The target is a PqqD family protein from Tistrella.

Target sequence: MTQPAPASSVLSPETLVRIRPGILTAEMDGETVLLDAESGAYSALGSTGSRIAALIAEPVSLGDLCRQLTGIYAVDSETCLADVTPFLEGLIGDGLVDVAG

Starting binder sequence: SKILYRRQDGHILRIEFYRDKDGRRKVIIYVLSLSEKDINIARTIAKMLRENGITDIEVYFPEDLQ

Predicted structure:
């Protein structure tokens, strides 16, 4: 079975992402819990993940997200995109984050 | 239906969703480790559910299973 080239991630720098509407959020000692009360899917995010979750509470592109993160952390934007992409893909796979593009 | 979830860092909560014959929702949360973090996450989840209209919530710890 031939598939399209796997280089196409759902996510590109122009892709808008956000926490899916209806996902419950709560803070716990500087960490964030996300919960889908329909499926029971949850994620508990450490300090960096909590920062990302706050930044994607409204739709934001991966490019803009990484510009904001590189202003906070000592990381270049290429490394930021490489780290953030699988993190967001995991949350999208759990149904906690939406892709708007 | 029953759902088992494993966090990325190896901590485990099992969360079970039920409906009774009147359609009222019940949630049972099993905390499958004694780590303080998992206990706090379980209590946070219970609070989030209560604030969103699901009030019939039970939380069980490993000690409750003996």

All structures and binding outcomes here are computed predictions, and none comes from an experiment.

Binder Tyr5 rests against target Gly40 and Ala41, and binder Met48 against target Leu24, Thr25, Ala26 and Val33. How does p.Tyr5Ile/p.Met48Phe compare with the starting design, the initial reference?

Prediction: The candidate ranks worse and is dropped. It has no reliable placement on the target, so its contacts are unknown. A rigid ring may fit less well than flexible methionine, but either edit could be responsible.

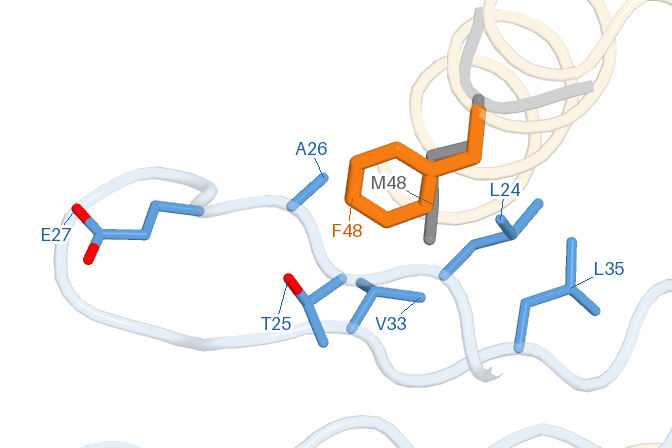
The p.Met48Phe edit is overlaid on the earlier pose near target Leu24, Thr25, Ala26 and Val33, with the old side chain gray, the new one orange and target residues blue. Each close-up shows one of several predicted models, with close polar atoms joined by dashes; the text counts only contacts that most of the models share.

Binder Arg7 touches target Tyr42 from a loop, while Thr44 on the binder's helix touches target Val33. What does p.Arg7Lys/p.Thr44Ser do?

Prediction: The pair is predicted to weaken binding, and the reference stays. The candidate's position is uncertain. Both edits are conservative, though serine lacks a methyl group that may help cover the target's valine.

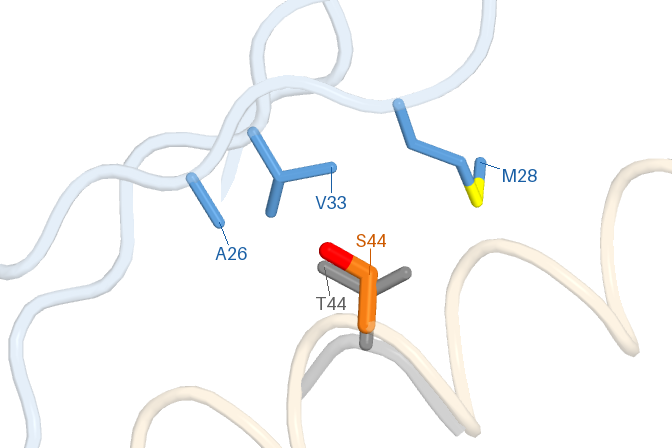
The p.Thr44Ser edit is shown with target Ala26, Met28 and Val33.

Binder Arg25 hydrogen-bonds to the backbone of target Ala37, and binder Ile45 lies against target Leu35 and Tyr42. How does p.Arg25Met/p.Ile45Trp fare?

Prediction: This candidate is expected to be a weaker binder and is set aside. No dependable pose emerges. Methionine cannot donate arginine's hydrogen bond, and tryptophan may crowd the helix face; either could explain the result.

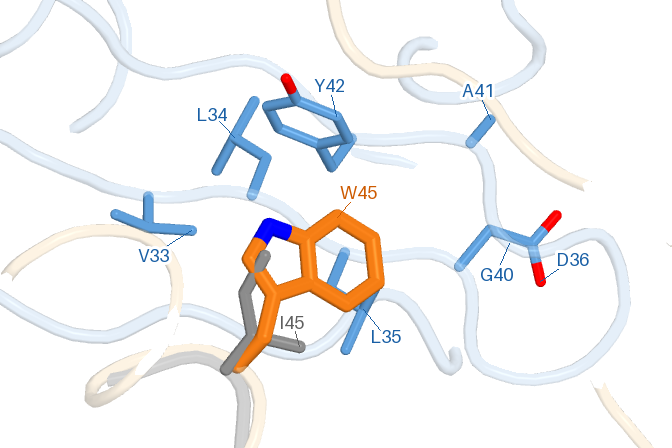
The p.Ile45Trp edit is overlaid on the earlier pose near target Val33, Leu35 and Tyr42.

Ile41 on the binder's helix contacts target Met28, Tyr42 and Ala44. What follows from p.Ile41Ala?

Prediction: The edit is predicted to diminish binding and is not kept. The complex cannot be modelled with confidence, but alanine is probably too small to fill this hydrophobic patch.

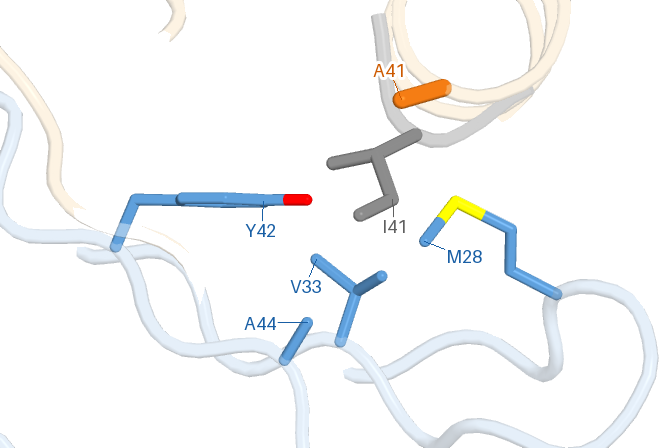
The p.Ile41Ala edit appears among target Met28, Val33, Tyr42 and Ala44.

Leu4, in a binder loop, has no consistent partner, while helix residue Asn40 touches target Met28. What is the effect of p.Leu4Arg/p.Asn40Arg?

Prediction: The candidate ranks better and becomes the reference. Binder Arg40 forms a salt bridge with target Asp29, and Arg4 finds no lasting contact. That makes position 40 the likelier contributor, although the edits are not separated.

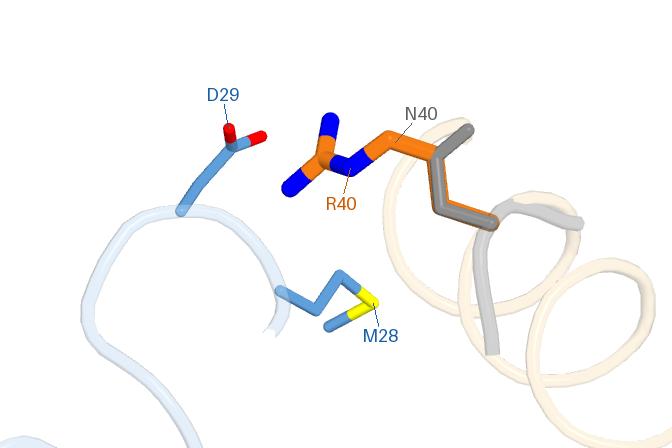
The p.Asn40Arg edit is drawn beside target Met28 and Asp29.

Binder Arg40 now pairs with target Asp29. What happens with p.Arg40Leu?

Prediction: Predicted binding is essentially unchanged, and Arg40 stays. Leucine gives up the salt bridge and leans on target Met28, suggesting that hydrophobic contact can substitute for charge pairing here.

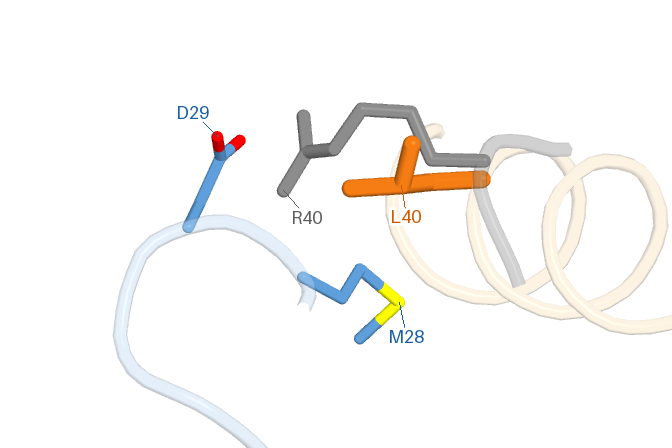
Target Met28 and Asp29 accompany the p.Arg40Leu edit.

Leu13, on the binder's first strand, meets target Tyr42 through both packing and a backbone hydrogen bond. How does p.Leu13Phe compare?

Prediction: The candidate is predicted to bind more weakly, so leucine remains. Phenylalanine still touches target Tyr42, but the hydrogen bond disappears. The larger ring may hold the strand in a less favorable position.

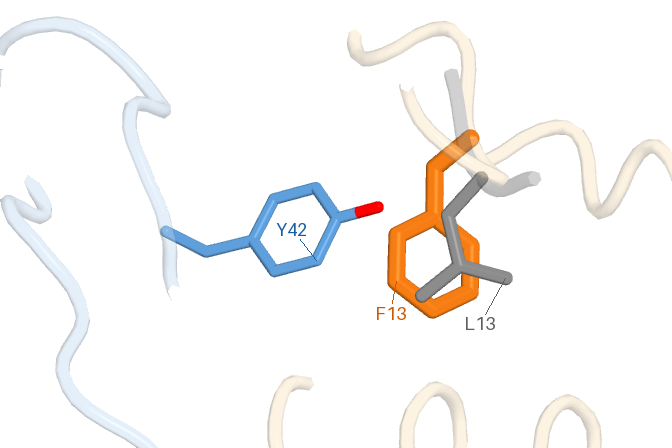
The p.Leu13Phe edit is shown with target Tyr42.

Asn52 on the binder's helix contacts target Leu24. What does p.Asn52Tyr change?

Prediction: The edit is predicted to strengthen binding and is carried forward. The pose shifts, and tyrosine keeps the contact with target Leu24, adds Ala37 and hydrogen-bonds to Glu38. Its longer reach probably lets the helix engage this target loop.

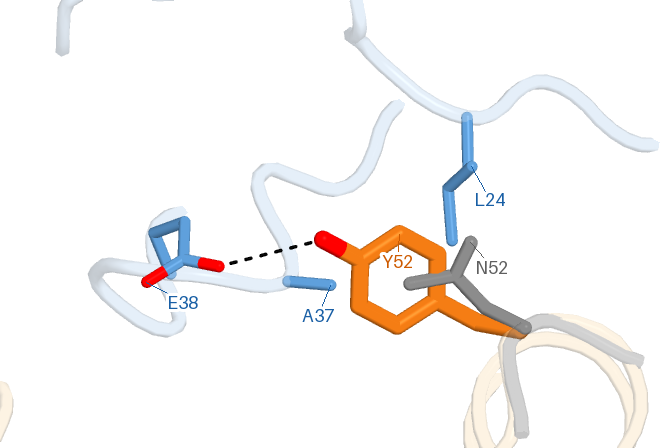
The p.Asn52Tyr edit appears with target Leu24, Ala37 and Glu38.

Binder loop residue Arg6 has no stable contact, whereas Tyr52 engages target Leu24, Ala37 and Glu38. Where does p.Arg6Trp/p.Tyr52Met rank?

Prediction: It ranks worse, leaving the reference in place. Binder Trp6 finds no regular partner, and Met52 retains only target Ala37. Losing tyrosine's other contacts is a plausible cause, though tryptophan may contribute.

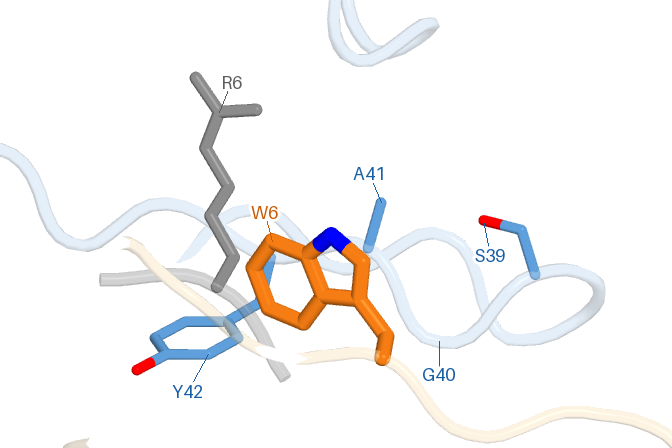
The p.Arg6Trp edit is shown near target Ser39, Gly40, Ala41 and Tyr42, with the old binder overlaid on the new pose.

Binder Arg40 still forms its salt bridge with target Asp29. What is expected of p.Arg40Tyr?

Prediction: A weaker binder is expected, and arginine is retained. Tyrosine lies against target Met28, the pose moves, and binder Thr44 also reaches that methionine. Since leucine is tolerated without the salt bridge in an earlier reference, the ring's bulk or the altered pose may matter more than the lost charge.

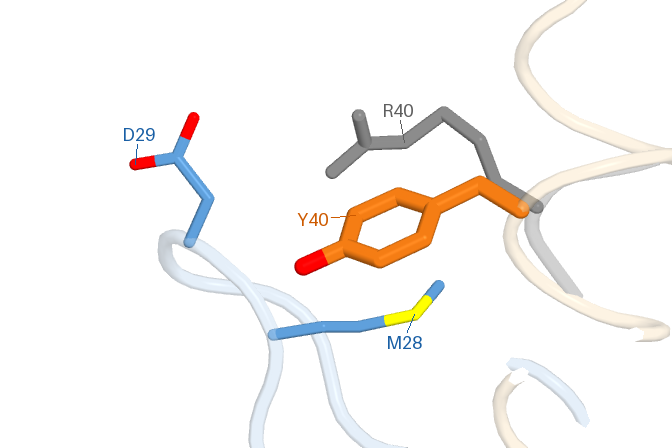
The p.Arg40Tyr edit is drawn with target Met28 and Asp29.

Binder Asp9 sits in a loop without a steady partner, and strand residue Phe17 covers target Ala37, Ser39 and Gly40. How does p.Asp9Glu/p.Phe17Lys fare?

Prediction: It ranks about level with the reference and is not adopted. Binder Glu9 grazes target Tyr42, Lys17 only brushes target Glu38, and binder Ile3 picks up target Asp83. The aromatic ring seems dispensable, unless the new contacts offset its loss.

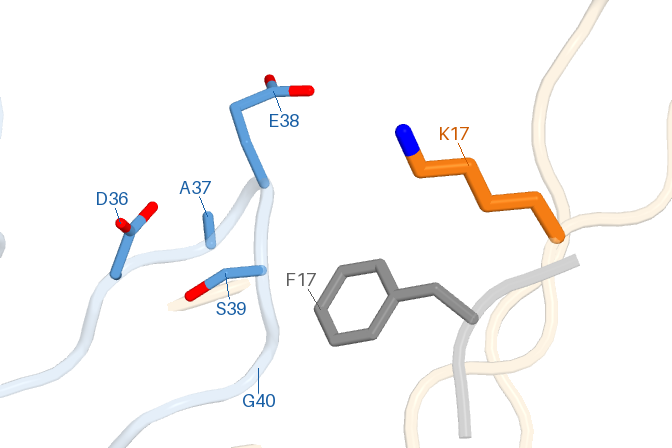
The p.Phe17Lys edit appears beside target residues Asp36 through Gly40.

Binder Phe17 lies over target Ala37, Ser39 and Gly40, and binder Ile41 now touches target Met28 and Ala44. What comes of p.Phe17Pro/p.Ile41Leu?

Prediction: This candidate is predicted to bind more tightly and takes over as the reference. Pro17 fits against target Glu38, Ser39 and Gly40, while Leu41 spans target Met28, Val33 and Tyr42. Elsewhere in the binder, Ile15 gains target Gly40, Thr44 trades target Val33 for Met28, and Tyr52 loses its hydrogen bond. Closer shape matching may explain the gain, but neither edit can be credited alone.

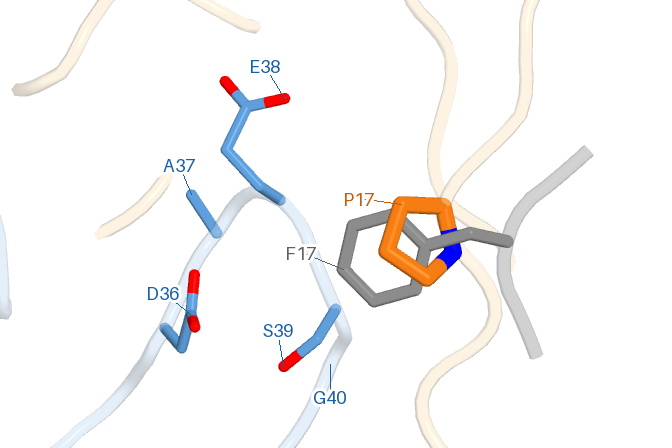
The p.Phe17Pro edit is shown with target residues Asp36 through Gly40.

In this reference, binder Arg6 forms a salt bridge with target Glu31, and Tyr52 touches target Leu24 and Ala37. What does p.Arg6Ser/p.Tyr52Asn do?

Prediction: Little change in binding is predicted, and the reference stands. Asn52 keeps only target Leu24, and binder Met48 loses target Leu35. Binder Ser6, Gln8 and His11 gain backbone hydrogen bonds to target Gly46, Ala44 and Tyr42 respectively, and binder Arg19 pairs with target Glu38. These gains may balance the lost packing and salt bridge.

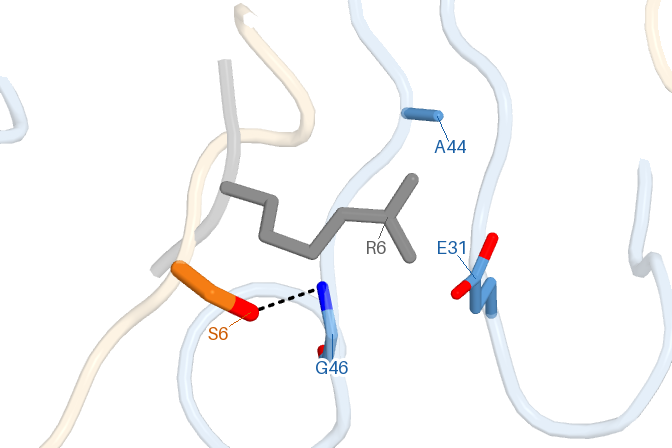
The p.Arg6Ser edit is drawn with target Glu31, Ala44 and Gly46.

Binder Arg4 now skims target Thr48 and Gly49, while binder Asp9 lies near the similarly charged target Asp94. How does p.Arg4Ile/p.Asp9Glu compare?

Prediction: The candidate ranks about the same and is not kept. Ile4 makes a backbone hydrogen bond to target Thr48, and Glu9 has no persistent contact. Binder Ile3 meets target Val75, and binder Arg19 pairs with target Glu38. The contacts do not explain why these apparent gains bring no benefit.

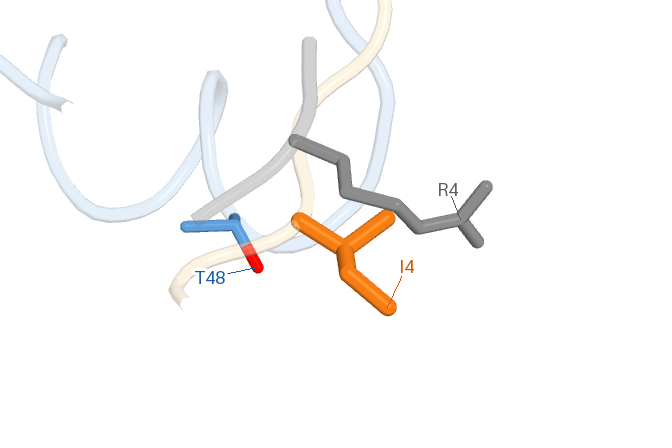
The p.Arg4Ile edit appears next to target Thr48.

Binder strand residue Ile12 makes only glancing contact with target Tyr42, and helix residue Lys37 forms a salt bridge with target Glu31. What follows from p.Ile12Gly/p.Lys37Arg?

Prediction: Together the edits are predicted to boost binding, and both enter the reference. Gly12 remains marginal, and Arg37 keeps the salt bridge. Arginine's broad charged group may pair better with glutamate, but the unchanged contacts leave the cause open.

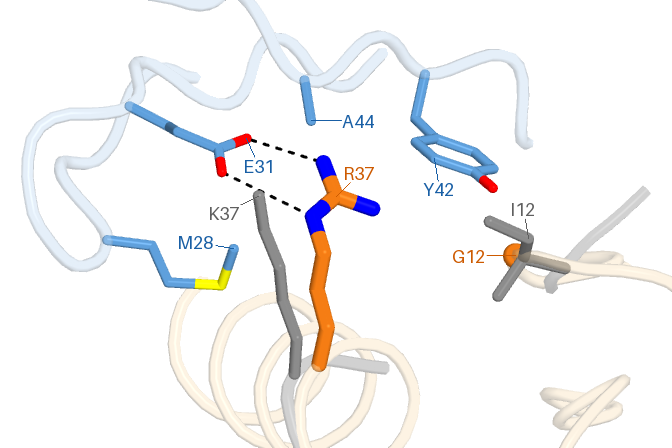
The p.Ile12Gly/p.Lys37Arg edits are shown with target Met28, Glu31, Tyr42 and Ala44.

Binder Leu13 has its packing and backbone hydrogen bond with target Tyr42, and Arg37 pairs with target Glu31. Where does p.Leu13Phe/p.Arg37Asn rank?

Prediction: It ranks far worse and is discarded. Phe13 keeps both interactions this time, but Asn37 has no stable partner, and binder Ile45 loses target Val33 and Tyr42. Short, neutral asparagine cannot replace the salt bridge, which probably compounds the penalty seen with phenylalanine alone.

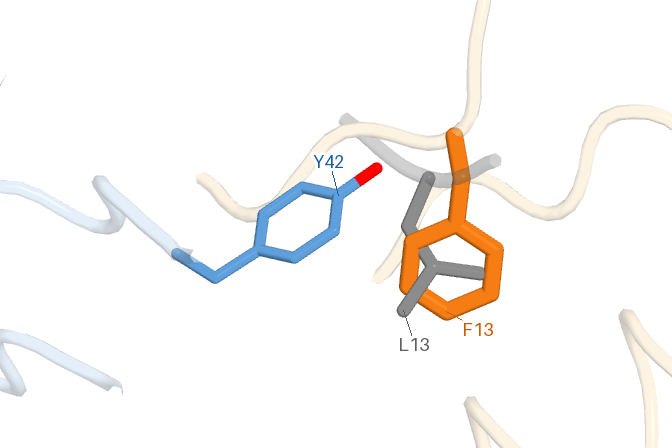
Target Tyr42 is drawn beside the p.Leu13Phe edit.

Ile15 on the binder's first strand contacts target Gly40 and Tyr42, while Leu41 covers target Met28, Val33 and Tyr42. What is the effect of p.Ile15Lys/p.Leu41Ala?

Prediction: The candidate is predicted to bind much more weakly and is rejected. In a shifted pose, Lys15 touches target Gly40 and hydrogen-bonds to the backbone of target Ala37, while binder Ala41 retains only target Met28. Binder Thr44 regains target Val33, but Leu13 loses its hydrogen bond and Pro17 leaves target Glu38 and Ser39. Stripping hydrophobic cover from target Tyr42 is a likely cause.

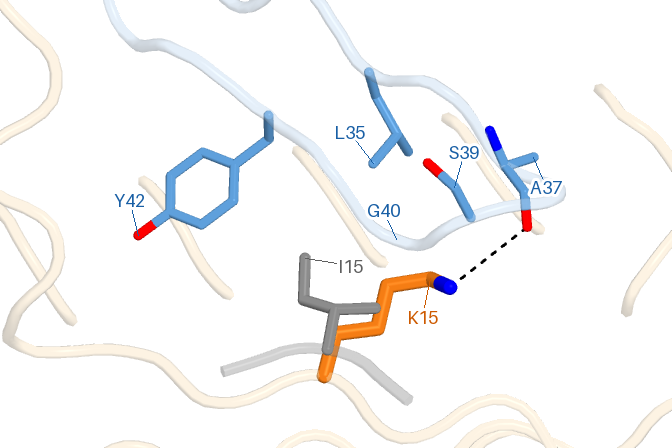
The p.Ile15Lys edit appears among target Leu35, Ala37, Gly40 and Tyr42.

Binder Ile15 and Leu41 share target Tyr42, with the former also on target Gly40 and the latter on Met28 and Val33. What happens with p.Ile15Phe/p.Leu41Tyr?

Prediction: A much weaker binder is expected, so neither edit is kept. Phe15 adds target Leu35. Tyr41 touches target Met28, Val33 and Ala44 and hydrogen-bonds to Glu31, but leaves Tyr42. The pose shifts, and binder Ile45 loses target Val33. Despite their new contacts, the two rings may be too bulky for the interface to close well.

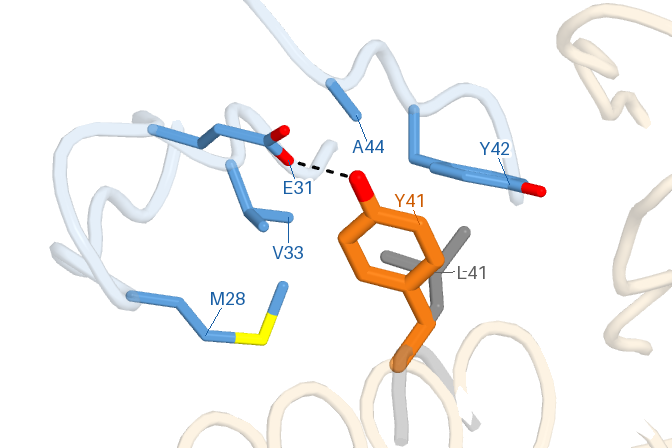
The p.Leu41Tyr edit is shown with target Met28, Glu31, Val33, Tyr42 and Ala44.

Neither Arg7 in the binder's loop nor Arg14 on its first strand now contacts the target consistently. How does p.Arg7Lys/p.Arg14Asp fare?

Prediction: Binding is predicted to stay much the same, and the reference is unchanged. Neither new residue engages the target, which probably explains why even a charge reversal is tolerated.

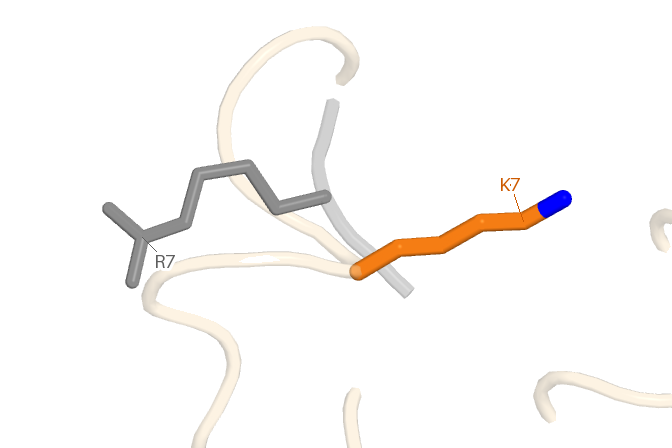
The p.Arg7Lys edit is shown with no target residue near enough to draw.

The best design overall is the reference established by p.Ile12Gly/p.Lys37Arg. It carries p.Leu4Arg/p.Ile12Gly/p.Phe17Pro/p.Lys37Arg/p.Asn40Arg/p.Ile41Leu/p.Asn52Tyr, ranks far better than the start and has a confidently predicted interface.

Final binder sequence: SKIRYRRQDGHGLRIEPYRDKDGRRKVIIYVLSLSERDIRLARTIAKMLREYGITDIEVYFPEDLQ

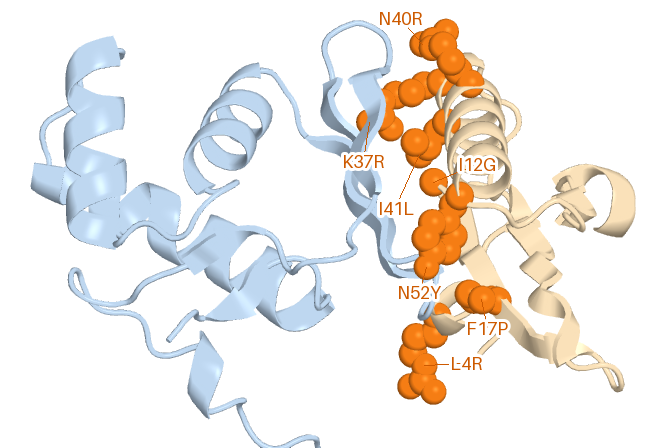
The final complex shows the target in pale blue, the binder in pale orange and side chains that differ from the start as orange spheres.

The predictions favor a binder that covers target Met28, Val33, Leu35 and Tyr42 with medium-sized hydrophobic side chains: Leu13 and Ile15 from the strand, and Leu41, Ile45, Met48 and Leu49 from the helix. Binder Leu13 also supplies a backbone hydrogen bond to target Tyr42. Beside this core, binder Pro17 suits the target loop around Ser39, and Tyr52 reaches target Leu24 and Ala37, though asparagine there is tolerated alongside p.Arg6Ser.

At the rim, the favored design sets positive charges against the target's acids: binder Arg37 with Glu31, Arg25 with Glu38 and Arg40 with Asp29, although leucine also serves at position 40. Binder positions 4, 9 and 14 appear permissive. The predictions argue against alanine at binder position 41, phenylalanine at 13 and tyrosine at 40. On the less certain evidence of paired edits, they also discourage lysine at 15, losing the charge at 37, and aromatic rings at 15, 41, 45 or 48.